A face of beta strands offers an antibody an awkward mixture: exposed hydrophobic groups to cover, charged side chains to accommodate, and backbone edges that need hydrogen bonds once water is displaced. Such a surface, bordered by loops and the end of a helix, was the site on the DUF2218 domain-containing protein from Roseicella. All structures and outcomes described here were computational predictions, and none came from an assay.

The target sequence was: MPAPQSQGAQDQGAPNQEASAEARVPTAMAGRYLTQLCKHFGHRVPTGIEDGRGWIAFQGGGCTLETDGDSLVMRIAAEDAASLARLEEVAASHLQRFAFRETLQIAWQPVG

The starting antibody Fv was: VH: QVQLVQSGAEVKKPGSSVKVSCKASGGISKWFPISWVRQAPGQGLEWMGSINIVFNVANYAQKFQGRVTITADESTSTAYMELSSLRSEDTAVYYCARLSSSYFPHWGQGTLVTVSS VL: DIQMTQSPSSVSASVGDRVTITCRASQGIGDNLNWYQQKPGKAPKLLIYAASSLASGVPSRFSGSGSGTDFTLTISSLQPEDFATYYCQQGGSPITFGQGTKVEIK

Structure prediction before any mutation:
């Protein structure tokens, strides 16, 4: 019988089961996509944008975006691995929809 | 557990400024935005703005644009709200709250700011 | 900006009563509506998120319903600890709150 949450070290002084990932997406349209993502999600959740940097307040995780030359860098930190996986898919699928003129290579790498 | 601890009560004169701090601890709290929400005596809740502590990037309610500055110090996981050109109607309890998605599951204890001659 | 309008402004009720509070958004917000309880001198406490999802530790006598522009918070059988002010909040950008509904003992 599973007892995942009550058996974890999360509440015993150890760090919780936080997980984070980064995707560096090559594109000349990094700034446009950053703005589109933040404005799109801003209809449902709080967001902020300032000169090549943005954030989105997802449930279960924080997402930051920044332009770095010809790349869009998306970072997600989430409360657990399941939330991380869900947020990776949400971010990637929306980015793919906005990038209707190109095929993007979106690969998430664990961080930390 | 996520905890938000605010600085203490302040008494201010009209025309001055106040800066309230909010220290976040527990979990991945520095990745979640911190929002500032105020409540004048006997009145409702009024959102002022939110900030991502990691990027130090804020957004603001239009009503406060130009008078409020929300900043953060990632190294201490602390957000700050500074309200300038104070008037008596700025007398309120100022809350910080952790923003998860579109809702506030965690709130600071509140900071009473009294503006009086 | 999306305006949130609660009704009634206050309600007088007895322990055991069913209490219903409504919240109307000035435009469609899907299910992006949250409810808070606030007692005097205390910070607000999240009750309901996403219109109908019960927050952790909140008694099952609280329920939320609605979508689009019209939302309802229901307390099925009012308890002494439920006398408080209740706020709705929409979570888009910018965030806005309803003006509050005070539930008082009759």

Residues were numbered sequentially along each chain. Each variant was made from the current lead, initially this Fv.

Heavy F55Y added a hydroxyl to a CDR-H2 ring that rested against target R53, T64, L65 and E66. Carrying it, the binder was predicted to attach less firmly, and the mutation was dropped. The variant could not be placed reliably, but burying a hydroxyl without a partner may have been costly.

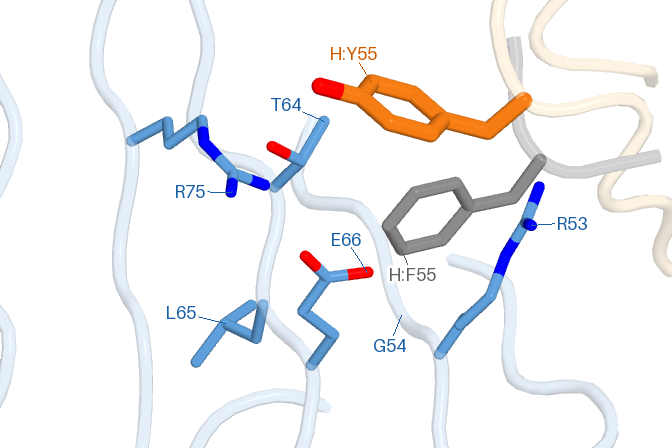
Heavy F55Y near target R53, T64 and E66, with the old side chain gray, the new one orange and target residues blue. Only one of the repeated predictions is pictured each time, with dashes for its possible hydrogen bonds; the discussion ignores those that don't recur across predictions.

Heavy F32W+N59R+R98L altered a ring lying on target G60 and G61, an asparagine hydrogen-bonded to the target T47 backbone, and an arginine with no lasting contact. This variant performed worse than the current lead in the prediction. Its binding geometry was uncertain, and no single mutation could be blamed.

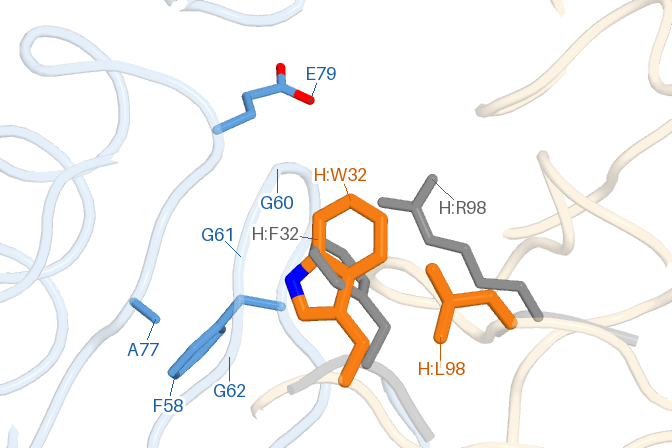
Heavy F32W+R98L with target F58, G60 and G61.

Heavy S102D put a carboxylate where a CDR-H3 serine met target V45. Following this mutation, the binder was expected to bind far less tightly. No dependable structure emerged, though stripping water from a charge beside valine was a plausible penalty.

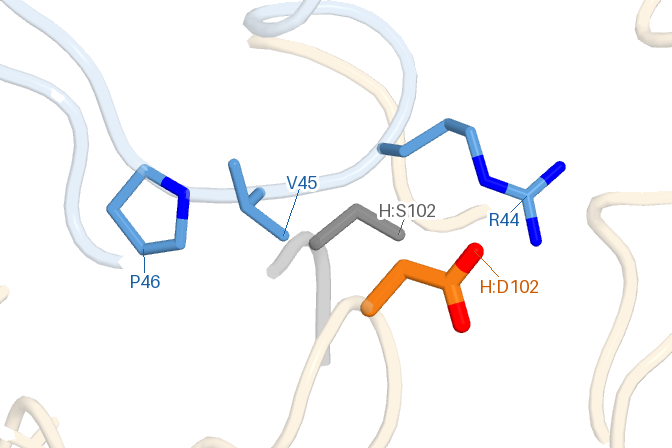
Heavy S102D with target R44, V45 and P46.

Heavy Y103E replaced a tyrosine that only grazed target Q59. With glutamate there, the binder was computed to attach less firmly. The new contacts were unresolved, and the faint original one explained little; the ring may have supported CDR-H3 itself.

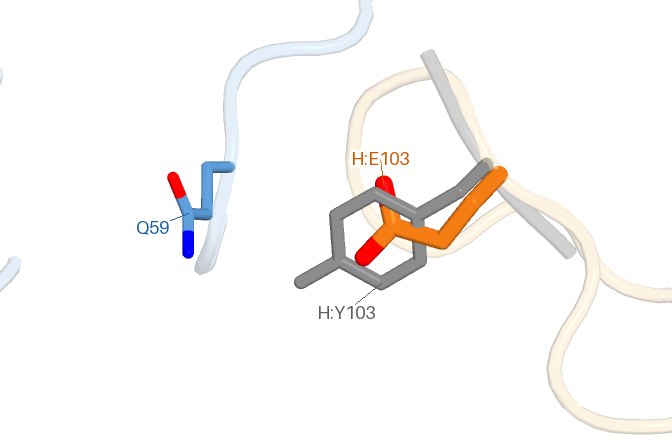
Heavy Y103E with target Q59.

Heavy S101Y enlarged a serine lying against target Q59. The variant was predicted to perform worse than the current lead. Its placement remained doubtful, so crowding by the ring was only a possible cause.

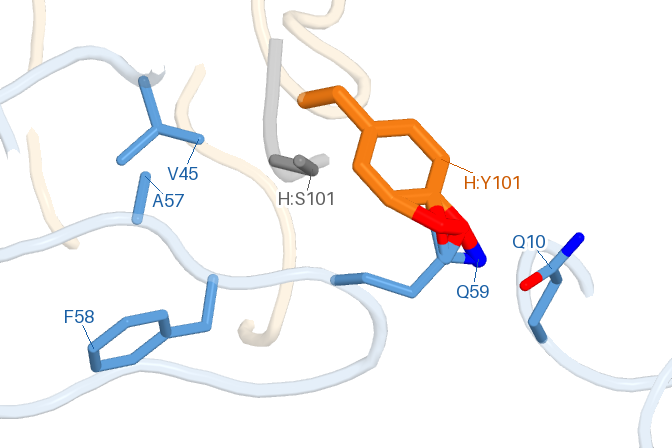
Heavy S101Y with target V45, F58 and Q59.

Heavy N52L exchanged an amide resting on target W55 for a hydrocarbon of similar size. After this mutation, the binder was predicted to bind more tightly, and it became the current lead. Leucine met the same tryptophan, suggesting that the gain came from covering the indole without desolvating a polar group.

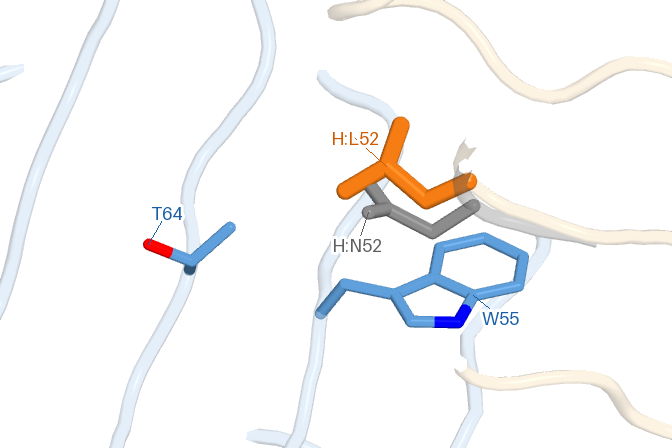
Heavy N52L with target W55 and T64.

Heavy N56T changed a CDR-H2 residue that brushed target E50. Carrying threonine, the binder was expected to attach about as firmly, and the lead was unchanged. The new residue skimmed target R53, apparently trading one marginal contact for another.

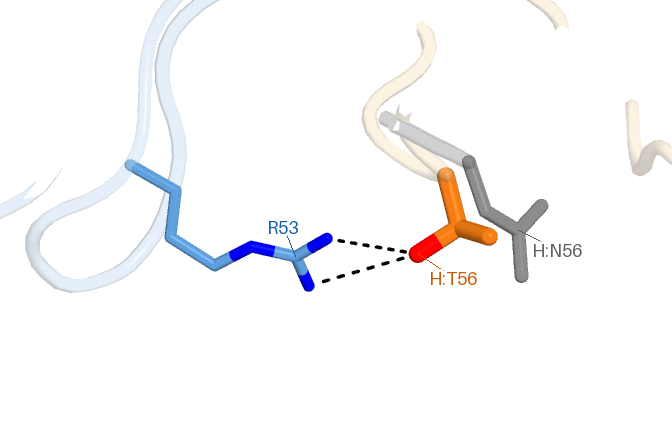
Heavy N56T with target R53.

Heavy L52Y substituted an aromatic ring for the leucine on target W55. Against the target, this variant was computed to perform worse than the current lead. Tyrosine reached target P46, W55 and A57, but the binder shifted: heavy K30 gained a salt bridge to target E18, while heavy I28 lost its packing against target E18 and A78. The ring was probably too bulky for the existing fit.

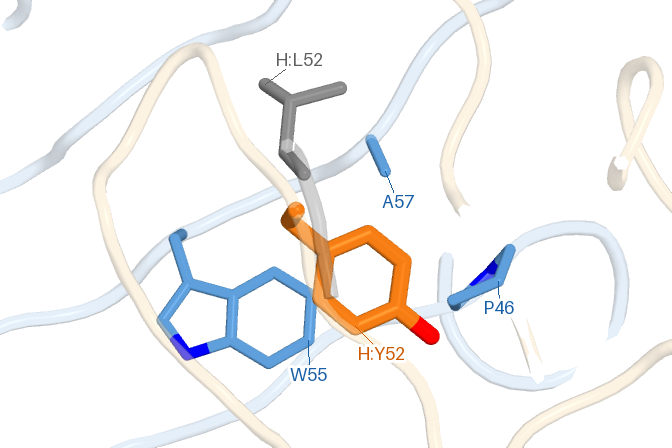
Heavy L52Y with target P46, W55 and A57, the old binder superimposed on the new pose.

Heavy I51T + heavy A58S + light I29Y changed three residues in glancing contact with target W55, E50 and R44, respectively. Following these mutations, predicted binding was about as tight as before, and none was kept. All three positions stayed at the fringe of the interface, which may explain the tolerance.

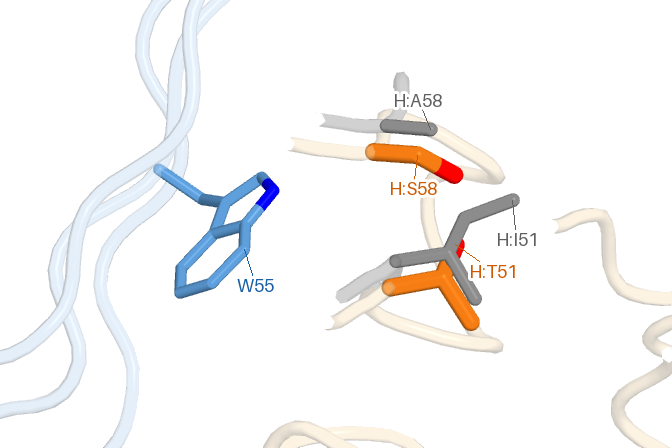
Heavy I51T+A58S with target W55.

Heavy I28L moved the branch point of a CDR-H1 residue that lay against target E18, A78 and E79 and hydrogen-bonded to that E18 through its backbone. Carrying it, the binder was predicted to attach more firmly and became the current lead. Leucine itself held no persistent contact. Instead the binder resettled, with heavy K30 forming a salt bridge to target E18 and heavy W31 exchanging target G62 and T64 for E18 and G61. The benefit therefore seemed indirect.

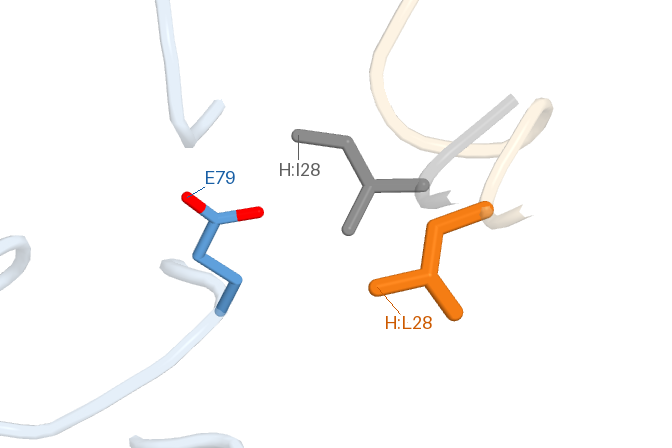
Heavy I28L with target E79, the old binder superimposed on the new pose.

Heavy W31K removed an indole that now spanned target E18, G61, A77, A78 and E79. In the prediction, this variant performed far worse than the current lead. In a shifted complex, lysine still touched target E18 and A77 and hydrogen-bonded to target S20, but the heavy K30 salt bridge disappeared. A slender, flexible chain was presumably a poor substitute for a broad ring, even near acidic residues.

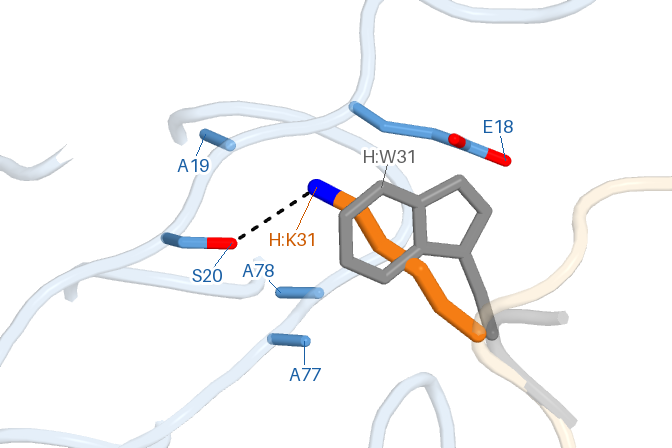
Heavy W31K with target E18, S20 and A77, the old binder superimposed on the new pose.

Heavy A58I enlarged an alanine that lightly touched target E50 and W55. Following this mutation, the binder was expected to bind far less tightly. Isoleucine made the same faint contacts, yet the binder moved, separating heavy P33 from target P46 and heavy F55 from target R75 and I76. Since serine had been tolerated in an earlier combination, branched bulk may have disturbed the seating of CDR-H2.

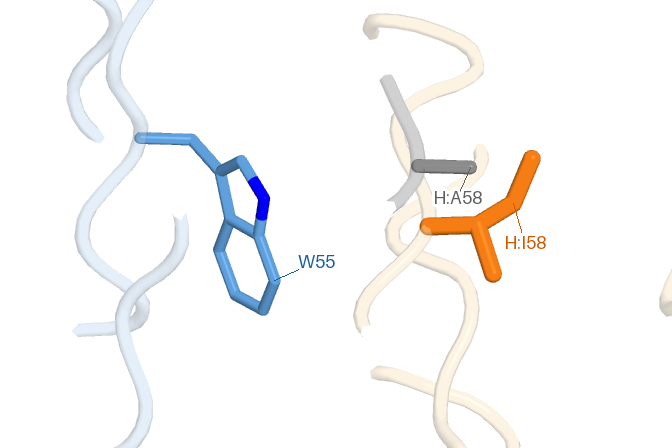
Heavy A58I with target W55.

Light S93K lengthened a CDR-L3 serine that just reached target T47 in this lead. With lysine there, the binder was computed to attach far less firmly. No trustworthy arrangement was found, leaving open whether size or charge was responsible.

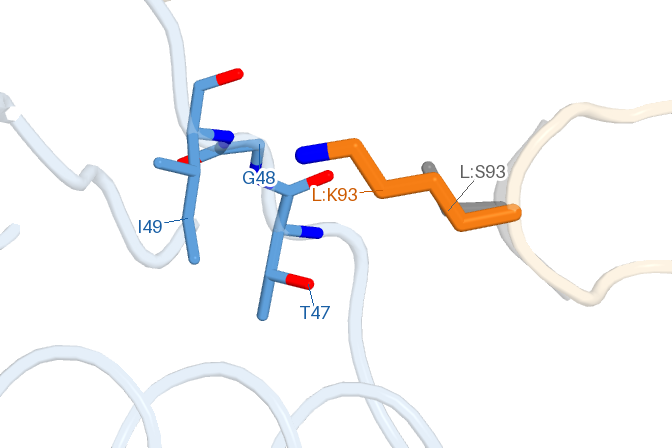
Light S93K with target T47, G48 and I49, the variant superimposed on the earlier pose.

Heavy L52Y was tried again, now alongside heavy L28, where the leucine at heavy 52 covered target W55 and A57. The variant was again predicted to perform worse than the current lead. Tyrosine added target P46, but as the binder shifted, heavy P33 lost target P46 and A57, and heavy S50 lost target W55. The ring appeared to gain surface at its neighbors' expense.

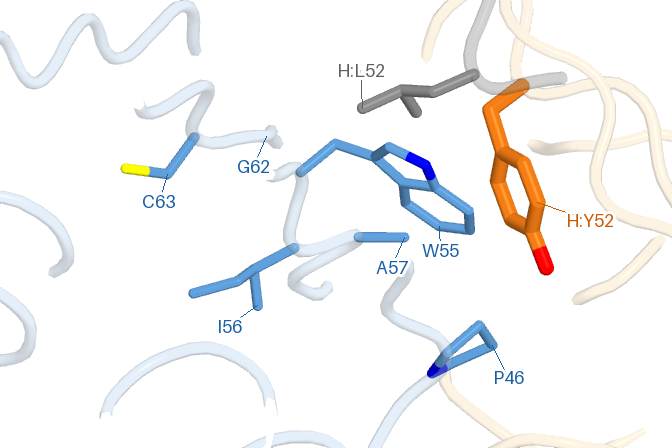
Heavy L52Y with target P46, W55 and A57.

Heavy L52E replaced that same leucine, over target W55 and A57, with an acid. After this mutation, predicted binding was far less tight. Although the geometry was unreliable, the result fitted the series: leucine outperformed asparagine, tyrosine and glutamate, suggesting a need for moderate, nonpolar bulk.

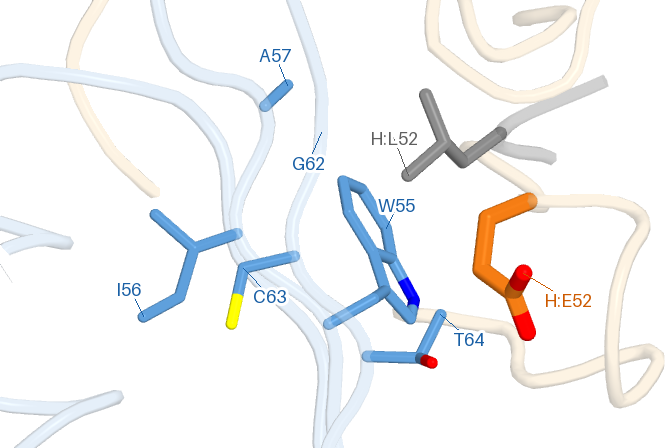
Heavy L52E with target W55, A57 and T64.

Heavy V57A trimmed a valine touching target R53, W55 and T64. Carrying alanine, the binder was predicted to attach more firmly and became the current lead. Alanine stayed against target W55 and added a backbone hydrogen bond to it, while heavy F55 and Y60 gained backbone hydrogen bonds to target R53 and E50, respectively. In this setting, the smaller side chain probably let CDR-H2 approach the target strands more closely.

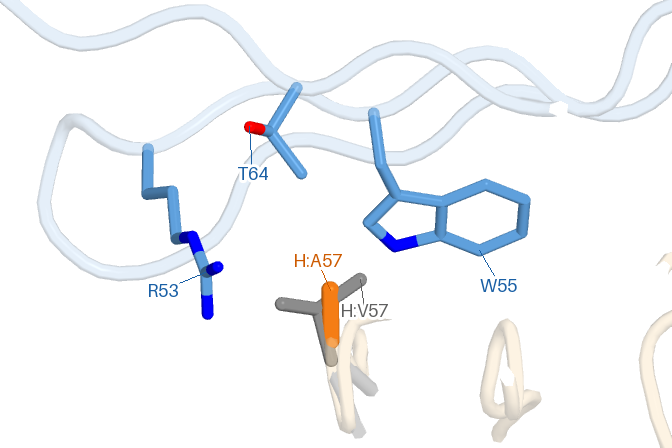
Heavy V57A with target R53, W55 and T64.

Heavy F55L+A57V+S100N replaced a ring lying across target G62 to T64 and R75 to A77, restored valine at the alanine on target W55, and changed a serine with no stable contact. This variant was predicted to perform better than the current lead and replaced it. Heavy L55 settled against target R53, G54, W55, T64 and E66, and heavy V57 against target I49, E50, R53 and W55, both keeping their backbone hydrogen bonds. Heavy N100 hydrogen-bonded to the target G60 backbone. The binder also shifted, bringing heavy L28 onto the target and breaking the heavy K30 salt bridge. Leucine may have made room for valine, but no mutation's contribution was isolated.

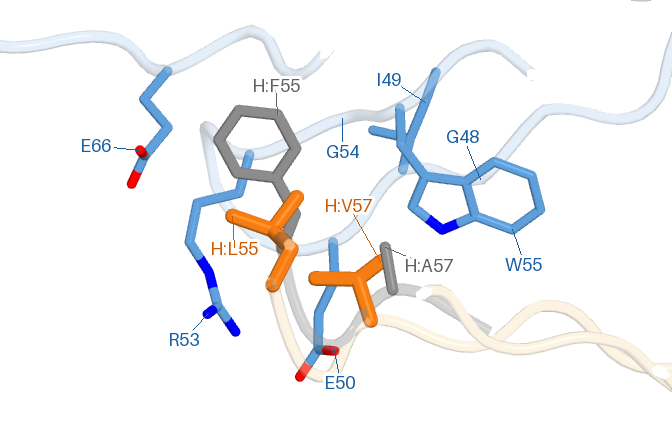
Heavy F55L+A57V with target I49, R53, W55 and E66, the old binder superimposed on the new pose.

That variant was the best overall, differing from the start by heavy I28L+N52L+F55L+S100N. Its predicted binding was far better than that of the starting Fv, and its interface was modelled with confidence.

Its sequence was: VH: QVQLVQSGAEVKKPGSSVKVSCKASGGLSKWFPISWVRQAPGQGLEWMGSILIVLNVANYAQKFQGRVTITADESTSTAYMELSSLRSEDTAVYYCARLNSSYFPHWGQGTLVTVSS VL: DIQMTQSPSSVSASVGDRVTITCRASQGIGDNLNWYQQKPGKAPKLLIYAASSLASGVPSRFSGSGSGTDFTLTISSLQPEDFATYYCQQGGSPITFGQGTKVEIK

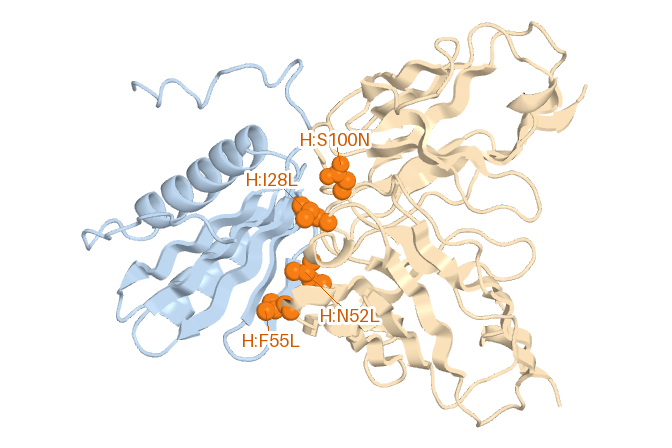
The final complex, with the target pale blue, the binder pale orange and side chains that differ from the start as orange spheres.

The predictions favored a compact, largely nonpolar cover for target W55, built from heavy P33, S50, L52, L55 and V57. Leucine at heavy 52 was the clearest preference, whereas the choice of alanine or valine at heavy 57 seemed to depend on its neighbors. They also favored a broad tryptophan at heavy 31, near target A77, and leucine over isoleucine at heavy 28.

Around this core, the favored design matched polar groups to the target backbone: heavy N59 to target T47, heavy N100 to target G60, the heavy S101 backbone to target F58, and light N32 to target R44. Heavy Y103 hydrogen-bonded to target Q59, and light D31 formed a salt bridge with target R44. The predictions disfavored charged replacements at heavy 31, 52, 102 and 103 and light 93, tyrosine at heavy 52, 55 and 101, and branched bulk at heavy 58.